User: Which surface of the DUF1565 domain-containing protein from Methyloceanibacter does this nanobody cover?

Target: MTWYVDPKTGLDSNDGRTPETAFKTLSHAIGAASKGDTVLLAAGAYDQDLPRLVGAARVARVTVGVVGGH

Starting nanobody: EVQLVESGGGLVQPGGSLRLSCAASGRTFNTFVMGWYRQAPGKGRELVAGILVLVDSTGYADSVKGRFTISRDNAKNTLYLQMNSLRPEDTAVYYCAFLRLGPGLSLDGAKDYWGQGTLVTVSS

Predicted complex (target, then binder):
């Protein structure tokens, strides 16, 4: 399954299933995802996520990528 | 695997400037986050500035916005922090950190790497 994050327009109360209904934070998307899911990131400021990304291991087996793909 | 070496710290007067460098070596492919963190005496380590590499997105702590600029030189494998308008409350050990993704850009195999830190003292 694929999840979407957009720090500009997203809301963590969204369902995260489309770019138009993206979550706001990467942390929320990781919590929603299951093993083998993919999380796609839109451009924008990830101020809420950056403080906690380094120094915290993730046990969820999710792949990260970019919205619109490369 | 990844080694990070910070440099550029020192003693500076309030209002002064410093530029920190973080030279990275080893297996730096698939880096997800590059960042500068700082730790003042008796306090926890806090983010100063970071780059989320996949989306080339920068972020700053509110206390440094407008004064500090994070940048990188990919050819030199080096991360920079330009610090302007320094204040006594910026006094801390500054650390460079990289978060590298696991195989297949996976978070469950991700590893973080830290430098040993460089001291910045802002005092008149």
């Amino acid at each position: 399954m694929t999840w979407y994050v957009d720090p500009k327009t997203g809301l963590d109360s969204n369902d995260g299933r489309t770019p138009e209904t993206a979550f706001k934070t990467l942390s929320h998307a990781i919590g929603a995802a299951s093993k083998g899911d993919t999380v796609l990131l839109a451009a924008g400021a990830y101020d809420q996520d950056l403080p906690r990304l380094v120094g915290a291991a993730r046990v969820a087996r999710v792949t990260v990528g970019v919205v619109g793909g490369h | 695997e990844v080694q990070l070496v910070e440099s550029g710290g020192g003693l500076v007067q309030p209002g002064g400037s410093l530029r920190l460098s973080c030279a990275a070596s080893g297996r730096t492919f698939n880096t997800f986050v590059m960042g500068w963190y700082r730790q003042a005496p008796g306090k926890g380590r806090e983010l100063v500035a970071g780059i989320l590499v996949l989306v080339d997105s920068t972020g700053y702590a509110d206390s440094v916005k407008g004064r500090f600029t994070i940048s990188r030189d990919n050819a030199k494998n080096t991360l920079y922090l330009q610090m302007n308008s320094l204040r006594p409350e910026d006094t801390a050990v500054y650390y460079c950190a990289f978060l590298r993704l696991g195989p297949g850009l996976s978070l469950d195999g991700a590893k973080d790497y830290w430098g040993q830190g460089t001291l910045v003292t802002v005092s008149s």

Reply: It covers a largely hydrophobic face that includes target Leu41, Tyr46, Leu50, Leu53 and Val54, while CDR3 pairs with the target backbone at Val62 and Val64. All structures and binding outcomes here are computed, with none measured in an experiment. Numbering is sequential along each chain rather than by an antibody scheme.

User: The starting nanobody is the baseline, and the first step mutates its CDR3 with L101Y+L105V. Leu101 rests against target Val64, and Leu105 shares a backbone hydrogen bond with that residue. What is the predicted effect on binding?

Reply: None. Both new residues only graze the target, and that hydrogen bond disappears. Added packing by binder Phe32 and Leu54 may compensate. The baseline stays.

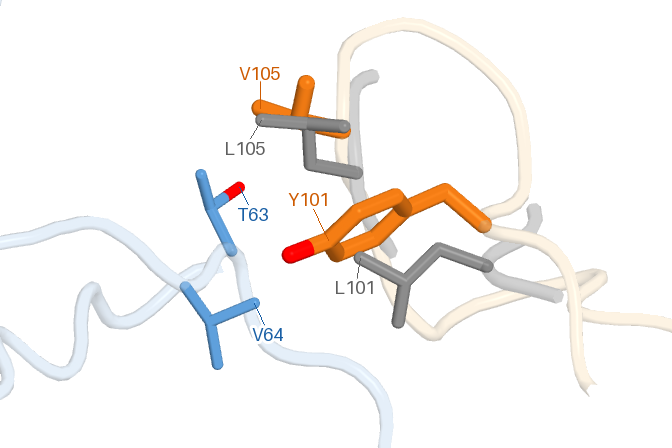
L101Y+L105V is shown beside target Thr63 and Val64, with old side chains gray, new ones orange and target residues blue. The close-ups each come from a single predicted structure, whose polar contacts are dashed; the description keeps to bonds found in a majority of the models.

User: I51K+T58I changes CDR2, where Ile51 brushes target Leu50 and Thr58 brushes target Ala45 and Asp47. Is this variant predicted to hold on more tightly?

Reply: Seemingly not; its modelled grip stays similar, so neither mutation is kept. The replacements also make little contact, which probably explains why such different chemistry is tolerated.

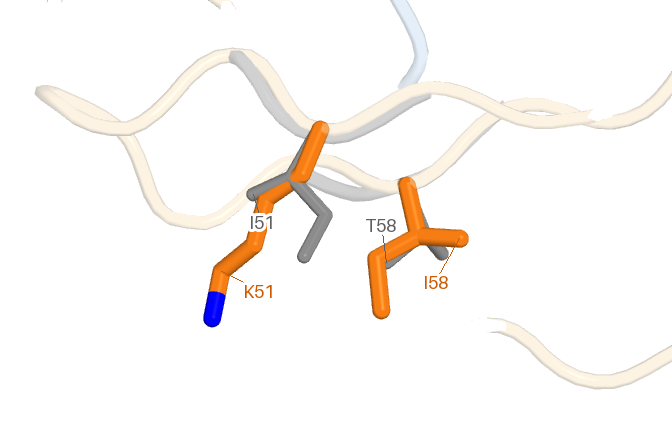
I51K+T58I is shown with no target residue near enough to draw.

User: In G59T+L105M, Gly59 of CDR2 starts out scarcely reaching target Asp47 and Leu50, while Leu105 has its backbone bond to target Val64. True or false: this variant is expected to outperform the baseline.

Reply: True, it is predicted to bind better and becomes the baseline. Thr59 packs against both target residues and hydrogen-bonds to Asp47, while Met105 preserves the backbone bond. Threonine plausibly fills space that glycine leaves empty, though the two mutations are not separated here.

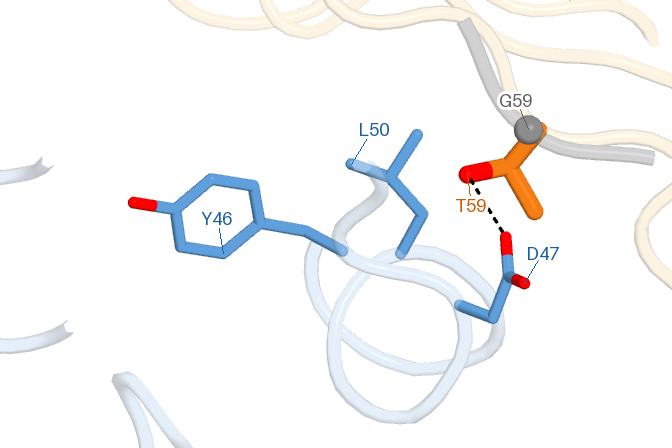
G59T is shown with target Tyr46, Asp47 and Leu50.

User: L54P+S106M replaces CDR2 Leu54, which lies against target Val64, Gly65 and Val66, and CDR3 Ser106, which hydrogen-bonds to the backbone of target Val62. Does predicted binding rise?

Reply: Yes, it rises in the model, and both mutations carry forward. Pro54 only skims target Val66, while Met106 trades serine's hydrogen bond for packing along target Arg61 and Thr63. Methionine's reach may help, as may proline's stiffening of the loop, but neither can be credited alone.

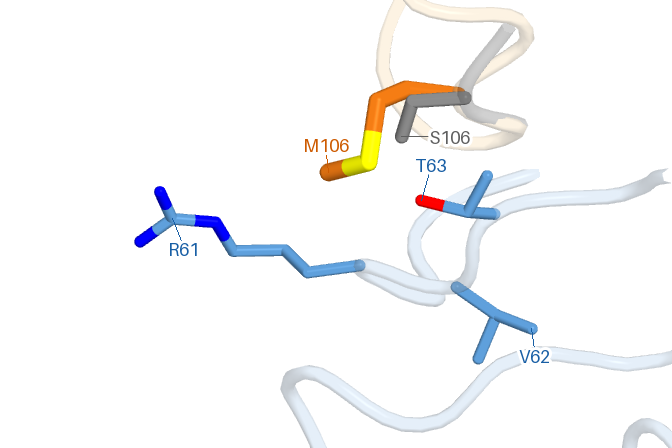
S106M is shown with target Arg61, Val62 and Thr63.

User: L52V shortens a CDR2 side chain that sits against target Tyr46 and Leu50. Is the variant predicted to bind worse than the baseline?

Reply: No, it is predicted to be better and becomes the new baseline. Val52 keeps both contacts. Binder Phe32 gains target Leu53, and binder Tyr37 hydrogen-bonds to the backbone of target Leu50, although binder Thr59 loses its bond to target Asp47. The smaller side chain may let its neighbours settle closer.

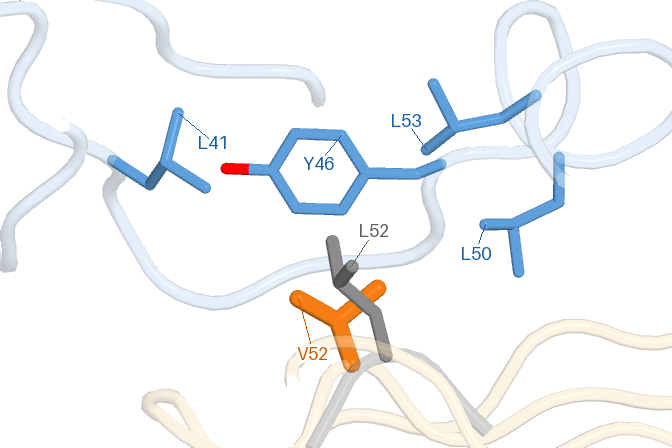
L52V is shown with target Leu41, Tyr46, Leu50 and Leu53.

User: V33L+P54F enlarges CDR1 Val33, which contacts target Leu50 and Val54, and binder Pro54, which skims target Val66. What verdict describes the expected effect on binding?

Reply: Decline. The predicted loss is large, so the baseline stays. Leu33 adds target Leu53, and Phe54 lies against target Val64 and Val66. These added contacts do not explain the loss; crowding or an altered loop shape might.

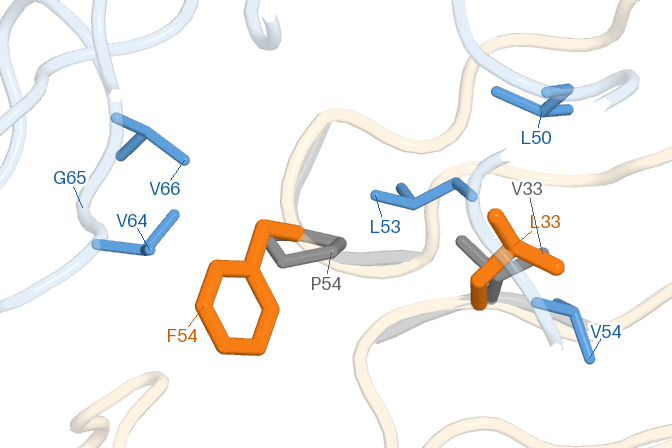
V33L+P54F is shown with target Leu50, Leu53, Val54, Val64, Gly65 and Val66.

User: V52I+S57N alters two CDR2 residues. Val52 meets target Tyr46 and Leu50, and Ser57 nestles against target Gly44, hydrogen-bonding to its backbone. Does the modelled grip tighten?

Reply: Seemingly not; it is predicted to loosen greatly, and the pair is dropped. Ile52 retains valine's partners, while Asn57 touches target Gly44 without the hydrogen bond. That lost bond or the extra bulk at either site could be responsible.

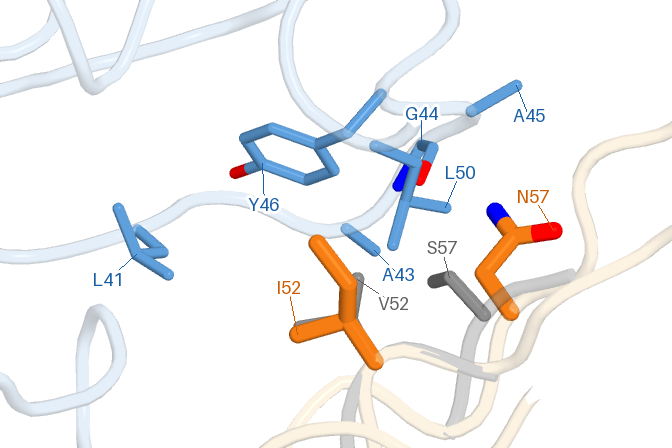
V52I+S57N is shown with target residues including Gly44, Tyr46 and Leu50.

User: V52I+D112Q combines the same Val52 mutation with one at CDR3 Asp112, which leans on target Val54. True or false: the prediction puts this variant ahead of the baseline.

Reply: False, it is expected to underperform by a wide margin and is set aside. Ile52 again keeps its partners, and Gln112 hydrogen-bonds to the backbone of target Gly55. Two large losses sharing isoleucine suggest a shape-sensitive site, but neither step isolates it.

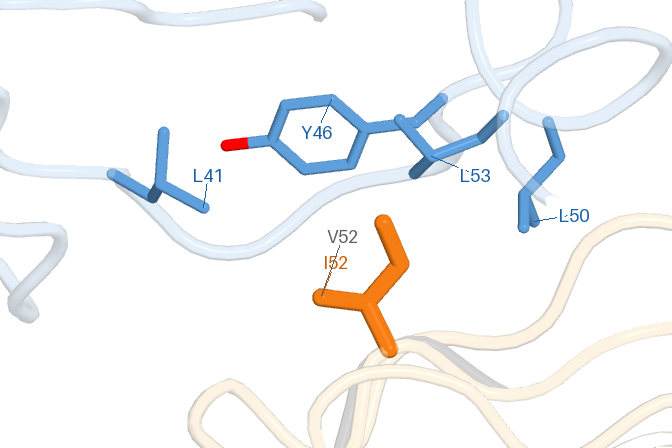
V52I is shown with target Leu41, Tyr46, Leu50 and Leu53.

User: S57Y puts an aromatic ring in place of the serine bonded to target Gly44. Does computed binding rise after this step?

Reply: No, it falls sharply in the prediction, so serine stays. The variant has no reliable modelled pose from which to read contacts. Tyrosine is probably too large for a position so close to the target backbone.

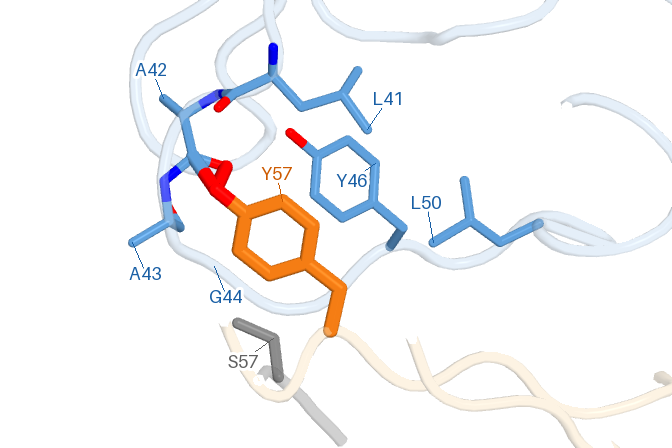
S57Y is shown with target residues including Ala43, Gly44 and Tyr46.

User: S57N+L101S replaces that same serine along with CDR3 Leu101, which covers target Val64. Is predicted binding worse than the baseline's?

Reply: Yes, it is predicted to be far worse, and neither mutation is kept. The pose is uncertain. Asparagine again accompanies a large loss, consistent with a need for serine at binder position 57, but removing leucine's hydrophobic surface could also contribute.

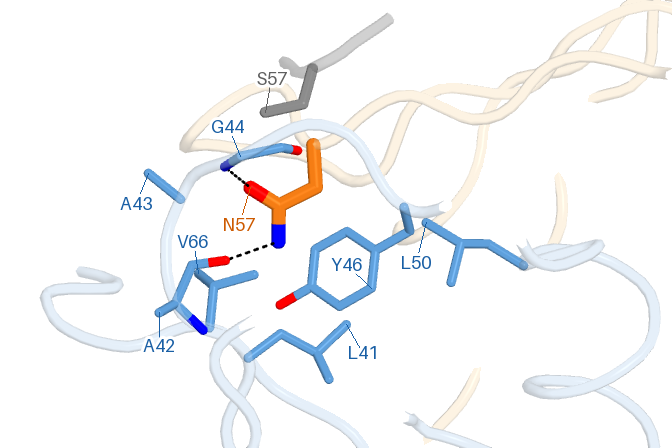
S57N is shown with target residues including Leu41, Gly44 and Tyr46.

User: L107Q changes the CDR3 leucine that tucks among target Ile30, Val62 and Val64 and pairs with the Val62 backbone. What is the predicted consequence for binding?

Reply: Decline. It is a steep one in the model, so leucine stays. No dependable pose emerges, but glutamine's polar amide would likely give up water without finding hydrogen-bond partners among those hydrophobic side chains.

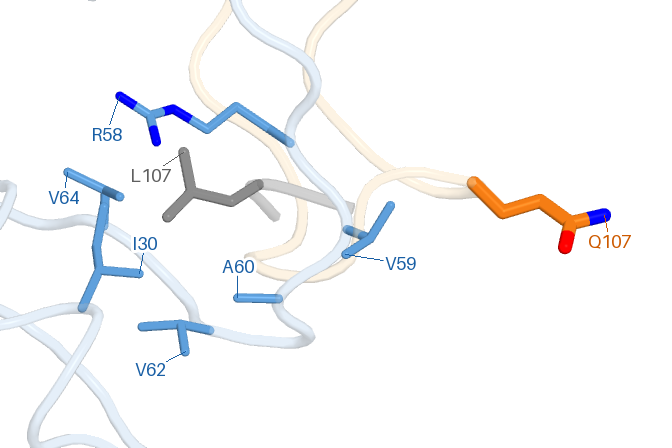
L107Q is laid onto the earlier design's pose, near target Ile30, Val62 and Val64.

User: T59G+L99V removes the threonine that contacts target Asp47 and Leu50 and now bonds to the target Tyr46 backbone. It also shortens CDR3 Leu99, which touches target Leu53. Is a tighter hold expected?

Reply: Seemingly not; the predicted hold is much looser, and the baseline stands. Gly59 hardly reaches the target, and Val99 shifts to target Val54. A salt bridge from binder Lys65 to target Asp47 returns without rescuing the variant. This fits a useful role for Thr59, though L99V may share the blame.

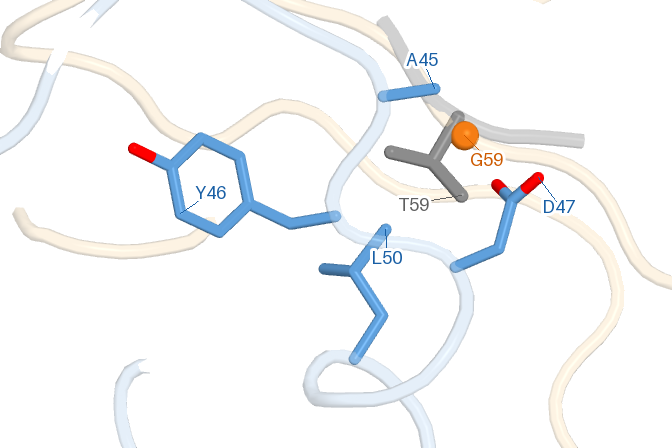
T59G is shown with target Ala45, Tyr46, Asp47 and Leu50.

User: L99I+L107T replaces the leucine on target Leu53 and the one among target Ile30, Val62 and Val64. True or false: this variant would beat the baseline in predicted binding.

Reply: False, it is predicted to fall far short and is discarded. Ile99 moves to target Val54. Thr107 hydrogen-bonds to the target backbone at Ala57 and Val62 but loses Ile30 and Val64. The new polar bonds may not repay the lost hydrophobic packing, although either mutation could be costly.

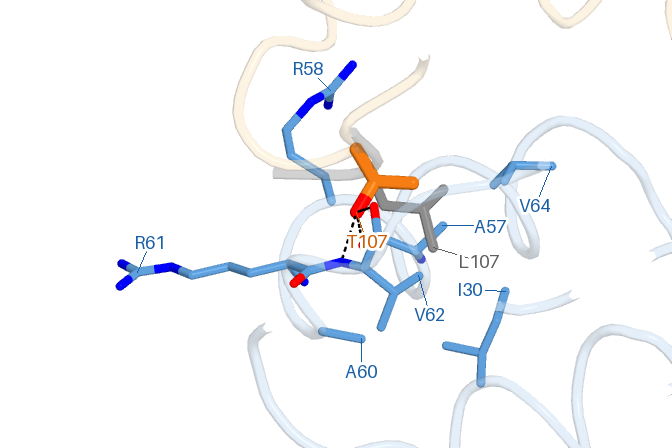
L107T is shown with target residues including Ile30, Ala57, Val62 and Val64.

User: A97N+L107Q changes CDR3 Ala97, which just grazes target Val54, together with the leucine in that hydrophobic cluster. Does modelled binding rise?

Reply: No, predicted binding falls steeply, and the baseline is unchanged. The nanobody cannot be placed with confidence. L107Q produces a large loss alone, so this says little about Asn97.

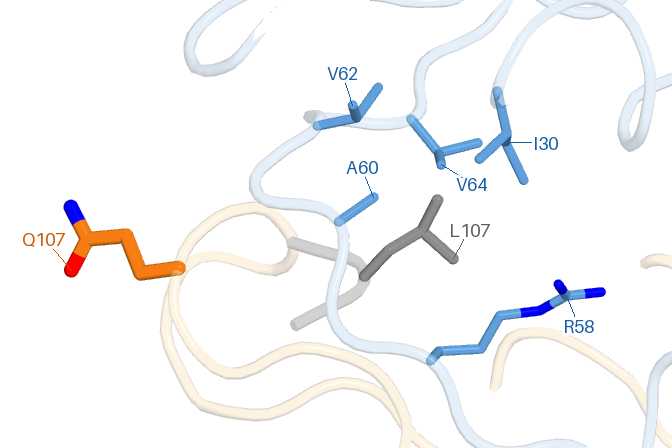
L107Q is overlaid on the earlier design's pose, beside target Ile30, Arg58, Ala60, Val62 and Val64.

User: P54E puts a charged side chain where the CDR2 proline skims target Val66. Is this variant expected to bind worse than the baseline?

Reply: Yes, much worse by prediction, so proline stays. Glu54 does pack against target Val66, but a carboxylate may be poorly suited to that nonpolar spot. Losing proline's rigidity could matter too, which would also fit the results with leucine and phenylalanine there.

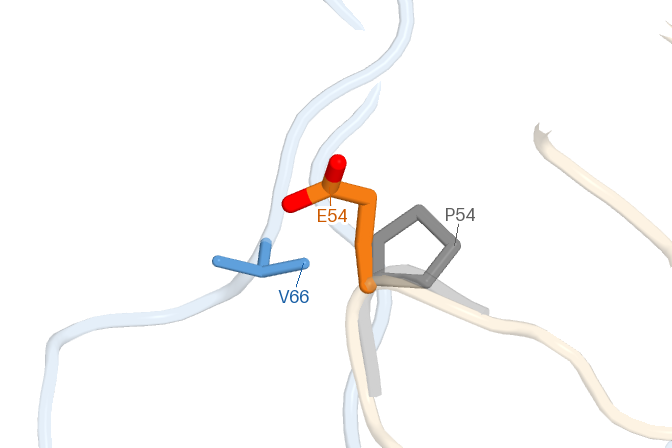
P54E is shown with target Val66.

User: G50Y+M106W places aromatic rings at CDR2 Gly50, which brushes target Leu50, and at binder Met106, which lies along target Arg61 and Thr63. What verdict sums up the computed effect on binding?

Reply: Decline. The predicted drop is large, and both mutations are left behind. With no trustworthy pose, crowding by one or both rings is only a guess.

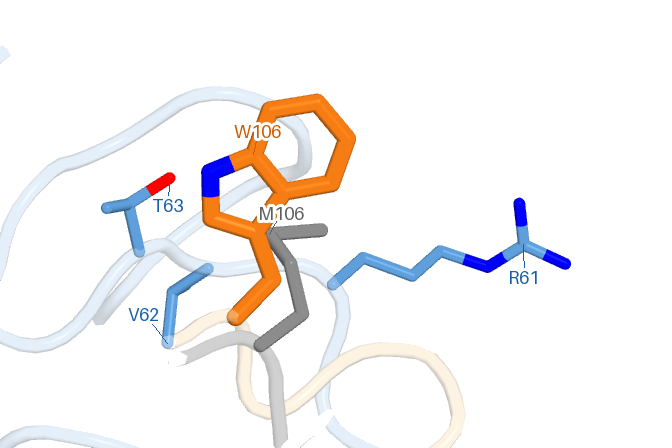
M106W is shown with target Arg61, Val62 and Thr63.

User: A97L enlarges the alanine that grazes target Val54. Does this variant grip more tightly in the model?

Reply: Seemingly not; its predicted grip stays similar, so alanine is retained. Leu97 still makes only glancing contact with target Val54, suggesting that the extra bulk adds little useful surface.

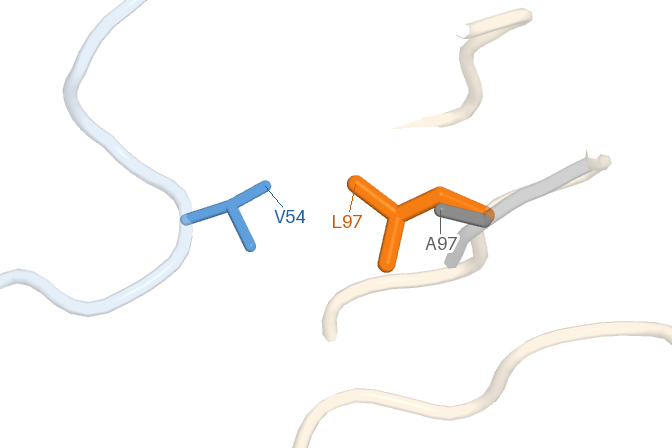
A97L is shown with target Val54.

User: F32W+L107Y changes CDR1 Phe32, which contacts target Leu26, Leu41, Leu53 and Val64, and binder Leu107, seated among target Ile30, Val62 and Val64. True or false: this variant is predicted to outperform the baseline.

Reply: False, it is expected to bind far less well and is not adopted. Its pose is unresolved. Both original side chains have several close neighbours, so larger, more polar rings may not fit, though their effects cannot be separated.

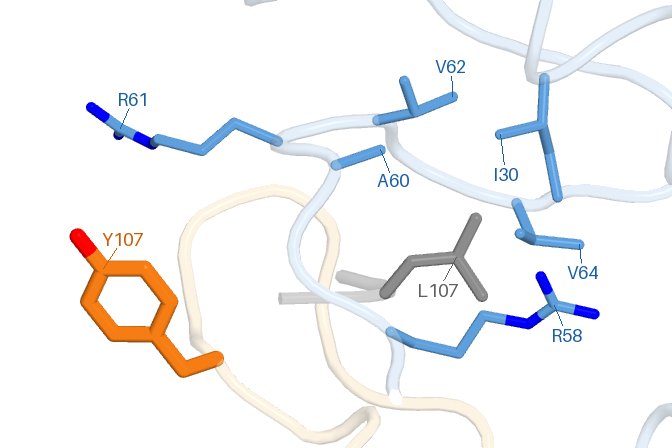
L107Y is laid onto the earlier design's pose, near target Ile30, Val62 and Val64.

User: Which design comes out best overall?

Reply: The one carrying L52V+L54P+G59T+L105M+S106M. It is predicted to bind far better than the starting nanobody, and its interface is modelled with confidence.

Final nanobody: EVQLVESGGGLVQPGGSLRLSCAASGRTFNTFVMGWYRQAPGKGRELVAGIVVPVDSTTYADSVKGRFTISRDNAKNTLYLQMNSLRPEDTAVYYCAFLRLGPGMMLDGAKDYWGQGTLVTVSS

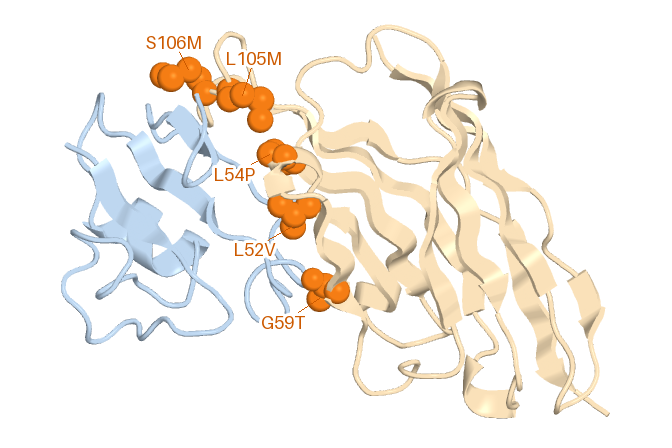
The whole final complex is shown with the target pale blue, the binder pale orange and side chains that differ from the start as orange spheres.

User: What does this target want from a binder?

Reply: The predictions favor closely fitted hydrophobic side chains. Binder Phe32 and Leu107 occupy the patch around target Val64, while binder Val33, Leu99 and framework Tyr37, Leu47 and Trp114 cover the stretch from target Leu50 to Val54. In CDR3, backbone pairing at Met105 and Leu107 accompanies the flexible Met106 and a salt bridge from Asp108 to target Arg61.

In CDR2, they favor compact residues: valine at 52, proline at 54, and hydroxyl-bearing Ser57 and Thr59, which hydrogen-bond to the target backbone. They argue against polar replacements for binder Leu107, glutamate at 54 and extra bulk at 52 or 57. Shape and chemical fit appear to matter more for predicted binding than simply adding contacts.